# Interface edits in an antibody Fv against a Bacillales helix-turn-helix protein

The target was a helix-turn-helix domain-containing protein from Bacillales, possibly a single domain of a larger chain. Its site centred on a helix rich in basic residues and leucines, the loop after it, and the start of the next helix.

Target sequence: MVLGEQIKKHRKLLNMTQEDLCQKLKSTRHTVSKSQKNMIEPDISTLLKLSDIFGISLNELITGEKEFINNSKEMNV

Starting Fv: VH: QVQLVQSGAEVKKPGASVKVSCKAFGYTFTDHALHWVRQAPGQGLEWVGWINTDTGITKYAQKFQGRVTMTRDTSISTAYMELSRLRSDDTAVYYCARVDFGDDLVSLAVWGQGTMVTVSS VL: DIQMTQSPSSVSASVGDRVTIACRASQDISNKLNWYQQRPGKAPQLLIYAADSLESGVPSRFSGSGSGTDFTLTINSLQPEDFATYYCQQLTPEGTTFGGGTKLEIK

The two are predicted to dock like this:
């Protein structure tokens, strides 16, 4: 499952520490760390928050596959 | 090795625009944010903004809102900073810098060589 | 914006001296404070990250301390190659701010 890697990558791309991300999620550092290691799966509410925080689609977050979009049309961010 | 190579020096007239490039080597370009920092002659470091190299999302210092545009081309691992409506006080060396990471740290560990932009009539 | 106030703006010292440079943030930044050295004509180089951690290859005479709003960089036993300008920096997801710099001149 690539979800953990996606969480870690996109957190880093936003200049966030694990603590910064856990504060935005209102979650614990332990939970964030385990999610990044694929040791737990976030619930749907948390996945939607992550998608919003990172500015990527839920599909990209979960699968790691980028959707083909024009640079002027990011309707599913 | 990890390296950022910037475009060459520019001389511009007031009112013009400049576009500085920063090409990344030795790492996955879309795994690290890039920051732009400038330094006027004899002055300190001034942050211009950053770009998420994967999504293209940007954030600019308030001073530069409306005059700066940061973009990237992931196919050639290159970031760009364009500054418009140039003034003489935009004369500076412009650096790109890559964010480096651990779980609890964020720092600018890798810097480009700098690009001198001179704005004069 | 988080303001970073750095003092002194310059200092003259002799080889072997202990030098301390202060940096103050306008609000609590936890340990999100980095220190850079810049030699004339060169890009800045990272010395210290996360307030007190030495970057690889940095001599142990450099140390950082502080958290919250008040931070210091200390150079023990100053060497001729340490003549440079030093900058503190906060880096958060909202952006980054540099201190005004401290020019260290060797007597």
């Amino acid at each position: 499952m690539v979800l953990g890697e996606q969480i870690k990558k996109h957190r880093k791309l936003l200049n966030m520490t694990q603590e910064d991300l856990c504060q935005k999620l209102k979650s614990t550092r332990h939970t964030v760390s385990k999610s990044q290691k694929n040791m737990i799966e976030p619930d749907i509410s948390t996945l939607l928050k992550l998608s919003d925080i990172f500015g990527i689609s839920l599909n990209e977050l979960i699968t790691g596959e980028k959707e083909f979009i024009n640079n002027s049309k990011e309707m599913n961010v | 090795q990890v390296q950022l190579v910037q475009s060459g020096a520019e001389v511009k007239k007031p009112g013009a625009s400049v576009k500085v490039s920063c090409k990344a080597f030795g790492y996955t370009f879309t795994d690290h944010a890039l920051h732009w920092v400038r330094q006027a002659p004899g002055q300190g470091l001034e942050w211009v903004g950053w770009i998420n190299t994967d999504t293209g999302i940007t954030k600019y210092a308030q001073k530069f809102q409306g005059r700066v545009t940061m973009t990237r081309d992931t196919s050639i691992s290159t970031a760009y900073m364009e500054l418009s409506r140039l003034r003489s006080d935009d004369t500076a060396v412009y650096y790109c810098a890559r964010v480096d990471f651990g779980d609890d740290l964020v720092s600018l560990a890798v810097w480009g060589q700098g690009t001198m932009v001179t704005v004069s009539s | 914006d988080i303001q970073m106030t750095q003092s002194p703006s310059s200092v003259s010292a002799s080889v072997g001296d202990r030098v301390t440079i202060a940096c103050r943030a306008s609000q609590d930044i936890s340990n999100k404070l980095n220190w850079y050295q810049q030699r004339p004509g060169k890009a800045p180089q990272l010395l210290i990250y996360a307030a007190d951690s030495l970057e690889s290859g940095v001599p142990s005479r450099f140390s950082g301390s502080g958290s919250g709003t008040d931070f210091t960089l200390t150079i023990n036993s100053l060497q001729p190659e340490d003549f440079a300008t030093y900058y503190c920096q906060q880096l958060t997801p909202e952006g980054t701010t540099f201190g005004g710099g401290t020019k260290l001149e060797i007597k």

Numbering is sequential along each chain and follows no antibody scheme. Binder residues are labelled heavy or light, and all others belong to the target. The structures and outcomes reported here were computed with a structural model and, though plausible, remain untested by experiment.

The site offered positive charges at K9, R11 and K12, a hydrophobic patch at L13 and L14, and a loop of N15, M16 and T17 leading to Q18 and the acidic D20. Each candidate was compared with the parent, meaning the best design up to that point, which was initially the starting Fv.

## Heavy W50R

Heavy W50R, in CDR-H2, ranked far worse than the parent. The tryptophan had rested against L14, whereas the arginine candidate could not be placed reliably on the target. An indole ring gives a leucine a broad nonpolar face to lie on, and a flexible, charged side chain was probably a poor substitute.

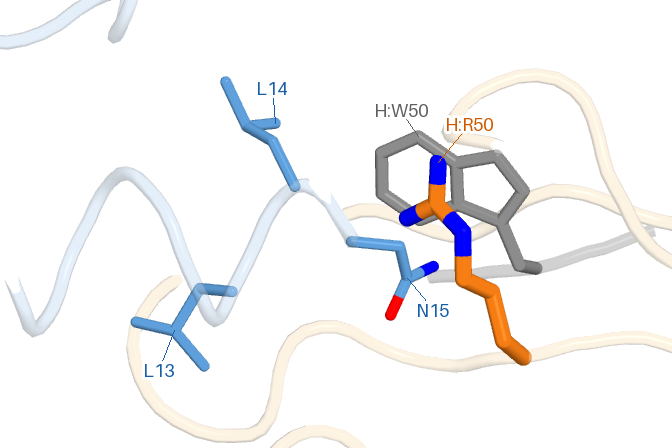
Heavy W50R is shown with L13, L14 and N15, with the old side chain in gray, the new one in orange and target residues in blue. The close-ups each come from a single predicted structure, whose polar contacts are dashed; only those that persist from model to model count as bonds in the text.

## Heavy V99H

The candidate carrying heavy V99H greatly underperformed in silico. This CDR-H3 valine had only grazed N15, yet with histidine the model found no dependable arrangement of the complex. So slight a contact did not explain the loss, although a larger, polar ring may have crowded the base of the loop.

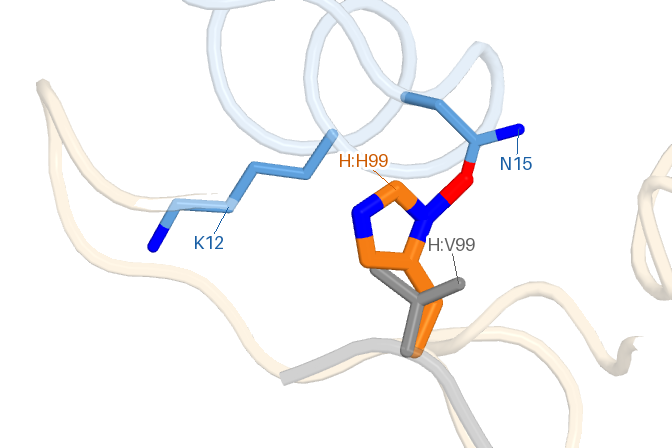
Heavy V99H is shown with target K12 and N15.

## Heavy N52I

By the score, heavy N52I was far inferior. The CDR-H2 asparagine had lain against L13, and its replacement left the binding geometry uncertain. Isoleucine might seem a natural partner for leucine, but it branches close to the backbone and has no amide for hydrogen bonding. Either difference could have disturbed the loop.

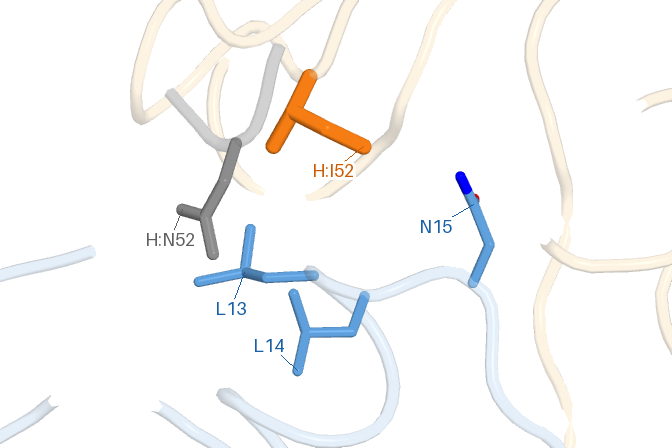
Heavy N52I is shown with target L13, L14 and N15.

## Heavy D103L and light K32N

Together, heavy D103L and light K32N ranked much worse. In the parent, heavy D103 in CDR-H3 formed a salt bridge with R11 and lay against Q18, sharing a backbone hydrogen bond with it. Light K32 in CDR-L1 paired with D20. The candidate had no trustworthy placement, plausibly because both charge pairs were removed, but the cost of each edit could not be separated.

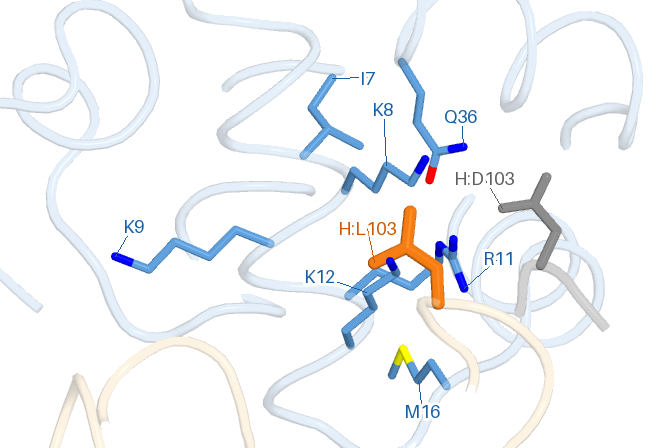
Heavy D103L is shown with target residues including R11, K12 and M16, with the candidate laid onto the parent's pose.

## Light K32R

Light K32R outperformed the parent in silico and was carried forward. Arginine kept the salt bridge that lysine had made with D20, so the partner was unchanged. Its guanidinium group reaches slightly farther and can engage both oxygens of a carboxylate, which may have given the pair a more favorable geometry.

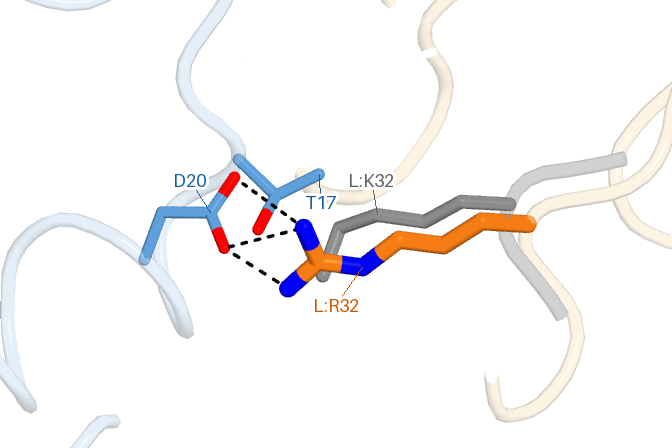
Light K32R is shown with target T17 and D20.

## Heavy T30E

Against the new parent, heavy T30E ranked worse. Threonine and glutamate alike made only glancing contact with K9 and L13 from this CDR-H1 position. The added negative charge found no salt bridge despite the nearby lysine, and the contacts did not account for the decline.

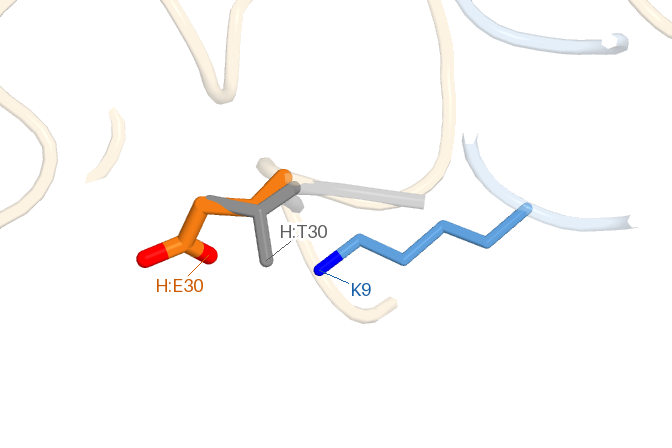
Heavy T30E is shown with target K9.

## Heavy D104E and light T96S

The combination of heavy D104E and light T96S was superior by the score and became the parent. In CDR-H3, the aspartate had paired with R29, while the longer glutamate instead lay against Q18 and hydrogen bonded to it. Light position 96, in CDR-L3, had no persistent target contact before or after. The visible change was therefore on the heavy chain, but an indirect contribution from the serine could not be excluded.

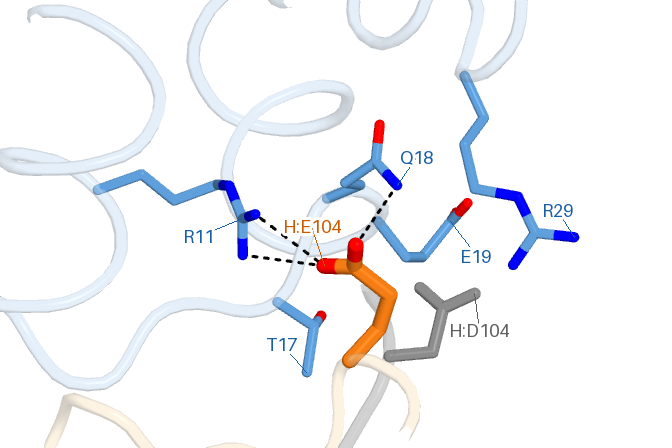
Heavy D104E is shown with target residues including R11, Q18 and R29.

## Heavy D54H and heavy E104D

Heavy D54H with heavy E104D underperformed in silico. Heavy D54 in CDR-H2 had bridged to K9 and K66 and touched L13, while sitting close to the like-charged E60. Histidine kept L13, met H10 and hydrogen bonded to E60, but gave up both salt bridges. Meanwhile, heavy D104 traded Q18 for R29, and heavy D31 picked up K9. The lost charge pairs at heavy position 54 may have outweighed these new contacts, though neither edit was tested alone.

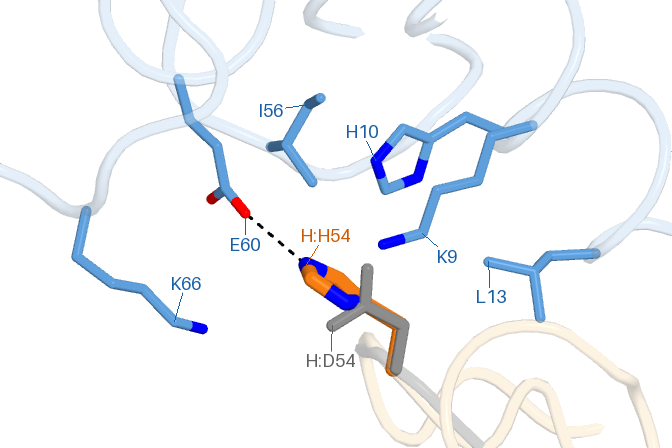
Heavy D54H is shown with target residues including K9, H10, E60 and K66.

## Heavy F101D and heavy E104D

The candidate with heavy F101D and heavy E104D ranked about level with the parent, which was retained. The CDR-H3 phenylalanine had covered K12 and N15, whereas aspartate only brushed K12. Heavy D104 stayed against Q18, hydrogen bonding to its backbone, and added salt bridges with R11 and R29. Heavy D31 also paired with K9, and heavy D100 gained a salt bridge and a backbone hydrogen bond with K12. These polar interactions may have offset the lost aromatic contact, but they brought no net advantage.

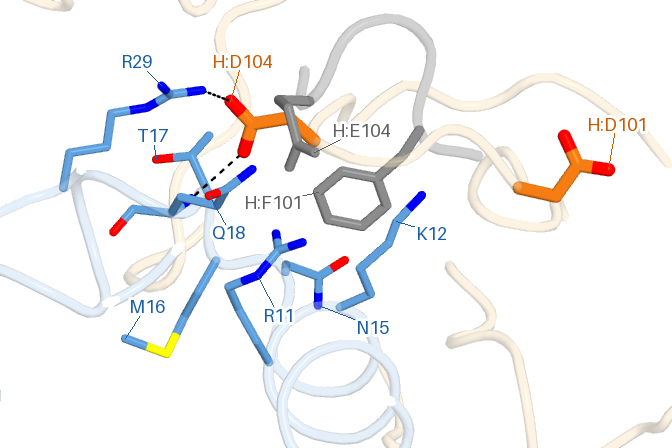
Heavy F101D and heavy E104D are shown with target residues including R11, K12, N15, Q18 and R29.

## Heavy D31E and heavy A33F

Pairing heavy D31E with heavy A33F in CDR-H1 gave a candidate far inferior by the score. Heavy D31 had been marginal to K9 and L13, while heavy A33 sat directly against L13. The edited complex could not be modelled with confidence. A phenyl ring in the space of a methyl group suggested crowding, although the glutamate may also have contributed.

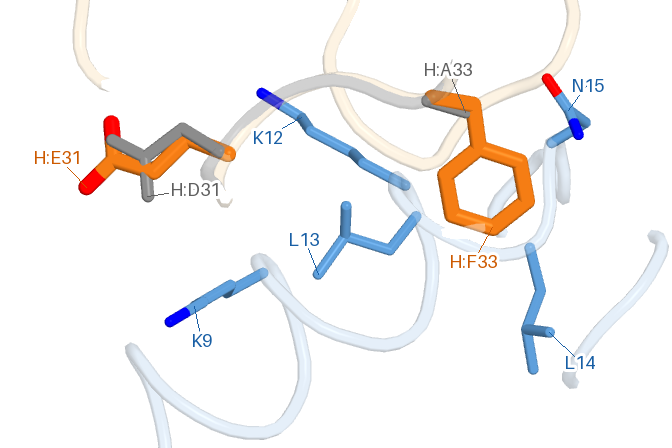
Heavy D31E and heavy A33F are shown with target residues including K9 and L13, with the candidate laid onto the parent's pose.

## Heavy H32W and heavy T53F

Heavy H32W and heavy T53F together ranked far below the parent. The original residues, in CDR-H1 and CDR-H2 respectively, had only skimmed L13. Enlarging both left the model unsure how the Fv sat on the target. The bulky rings may have distorted the loops around that leucine, but their separate effects were unresolved.

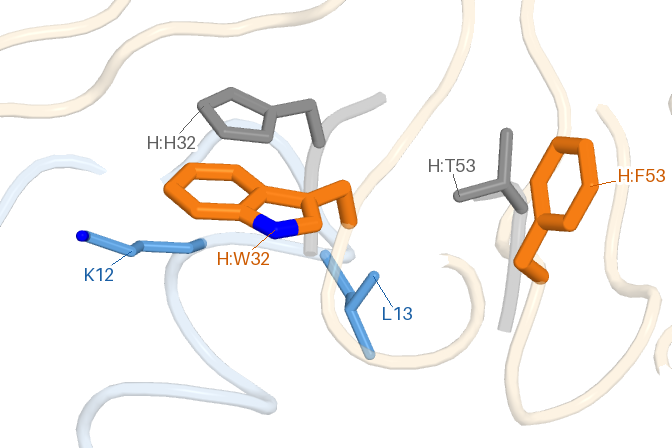
Heavy H32W and heavy T53F are shown with target K12 and L13.

## Light P93K

In silico, light P93K underperformed by a wide margin. The CDR-L3 proline had fitted against N15, M16 and D20. Lysine kept only the D20 contact, without forming a salt bridge, and heavy A33 lost its contact with L13. This effect on the other chain suggested that the long, charged residue had shifted the seating of the Fv.

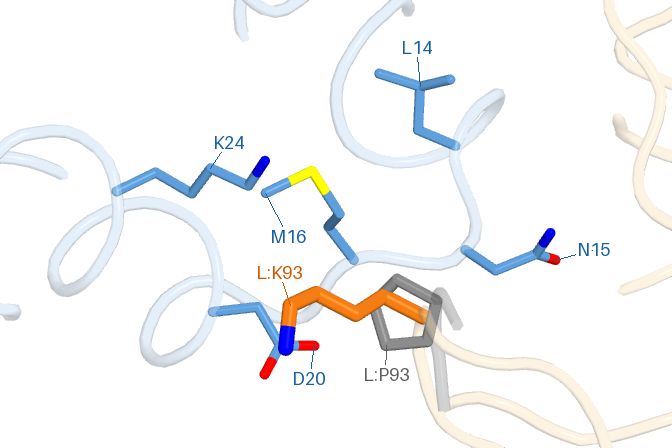
Light P93K is shown with target residues including N15, M16 and D20.

## Heavy E104D and heavy L105S

The ranking was essentially unchanged by heavy E104D with heavy L105S, and neither edit was kept. The shorter acid lost the hydrogen bond to Q18 and made only faint contact with T17, Q18 and R29. Serine, like the leucine before it, scarcely reached T17. This stretch of CDR-H3 appeared tolerant, which cautioned against treating the Q18 hydrogen bond as essential.

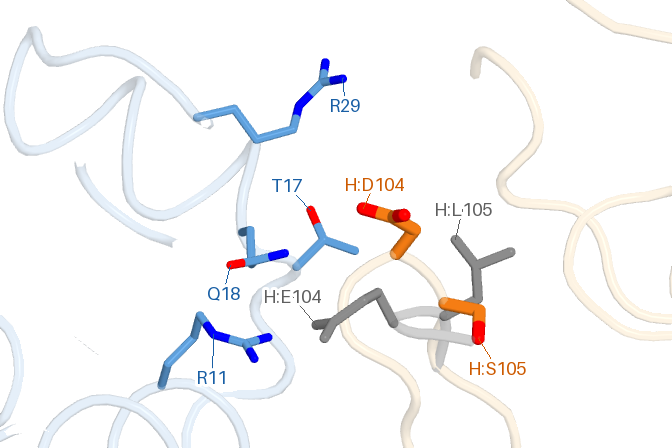
Heavy E104D and heavy L105S are shown with target R11, T17, Q18 and R29.

## Heavy V106P

Heavy V106P ranked better and was adopted into the parent. The valine had rested on N15, whereas proline only lightly touched N15 and T17, and light L91 came into contact with N15. The edited residue itself thus engaged the target less. Because proline restricts the backbone, it may have steadied CDR-H3 or made room for the light chain to approach the target loop.

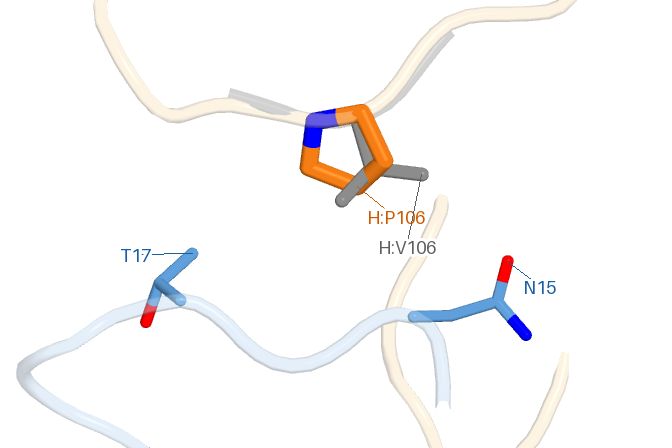
Heavy V106P is shown with target N15 and T17.

## Heavy A33L

Heavy A33L proved inferior to this parent by the score. Leucine extended the alanine's contact with L13 to L14 and N15. Heavy D31 gained a salt bridge with K9 and heavy N52 a hydrogen bond to the L13 backbone, but heavy W50 lost contact with N15. The larger residue may have competed with the tryptophan for space, so that broader contact made a poorer fit.

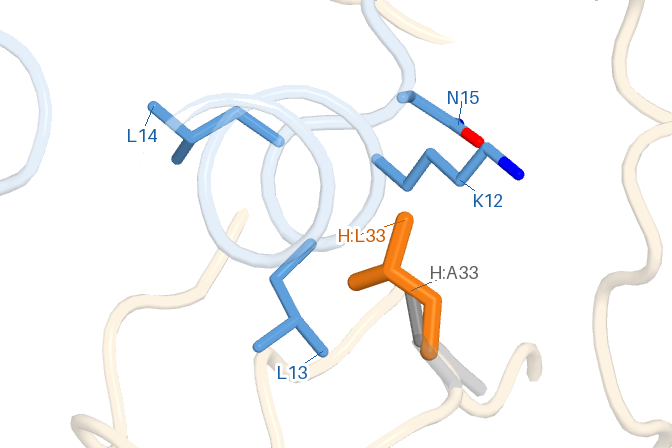
Heavy A33L is shown with target K12, L13, L14 and N15.

## Light P93I

Light P93I performed on a par with the parent in silico and was not carried forward. Isoleucine preserved the contacts with M16 and D20 but not N15. Light L91 also lost N15, while light R32 gained a hydrogen bond to T17. Set beside the lysine result, this suggested that nonpolar contact with M16 mattered more than the proline ring itself.

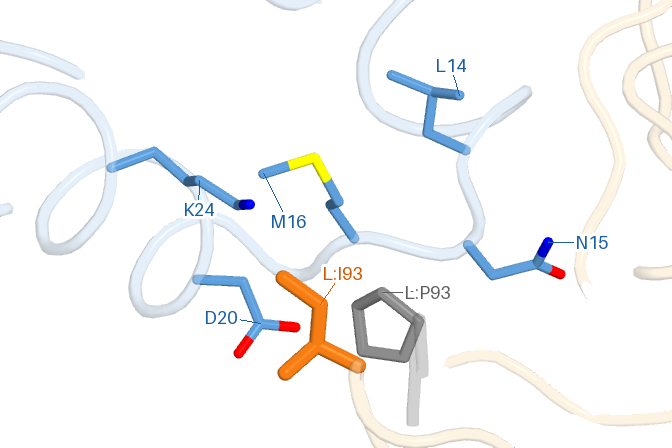
Light P93I is shown with target residues including N15, M16 and D20.

## The highest-ranked design and the preferences of the site

The best design combined heavy D104E and heavy V106P with light K32R and light T96S. It ranked far better than the starting Fv, and its interface was predicted with confidence.

Final Fv: VH: QVQLVQSGAEVKKPGASVKVSCKAFGYTFTDHALHWVRQAPGQGLEWVGWINTDTGITKYAQKFQGRVTMTRDTSISTAYMELSRLRSDDTAVYYCARVDFGDELPSLAVWGQGTMVTVSS VL: DIQMTQSPSSVSASVGDRVTIACRASQDISNRLNWYQQRPGKAPQLLIYAADSLESGVPSRFSGSGSGTDFTLTINSLQPEDFATYYCQQLTPEGSTFGGGTKLEIK

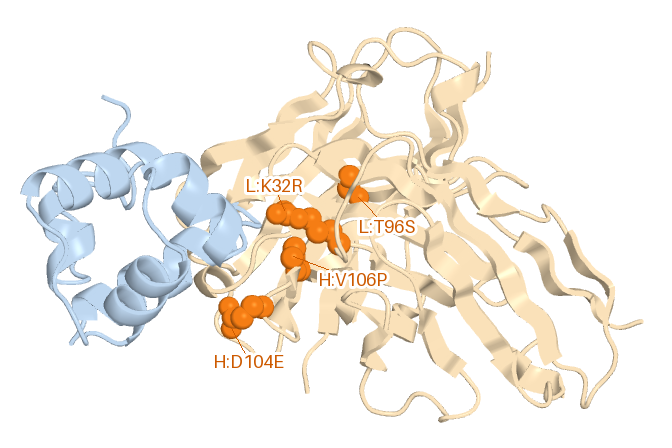
The whole final complex is shown with the target in pale blue, the binder in pale orange and the side chains that differ from the start as orange spheres.

The predictions favored a close fit around L13, L14 and the adjoining loop. Heavy A33 and heavy N52 met L13, and heavy W50 and heavy I57 met L14. N15 hydrogen bonded with heavy H35 and was surrounded by heavy W50, heavy F101, light L91 and light P93, while heavy L105 lay against T17. Among the residues compared, the preferred ones were a small side chain at heavy 33, the aromatic at heavy 50, the amide at heavy 52, valine at heavy 99 and proline at heavy 106. Light 93 accepted either nonpolar option, proline or isoleucine.

Around this core, the predictions favored complementary charges. Light R32 paired with D20, heavy D54 with K9 and K66, and the framework residue heavy R72 with E74. Heavy E104 paired with R11 in the final model, although aspartate there ranked similarly in some combinations. The changes to avoid, by these predictions, were positive charge at heavy 50 or light 93, added bulk around L13 and N15, and combinations that stripped the charge from heavy 54 or from heavy 103 and light 32.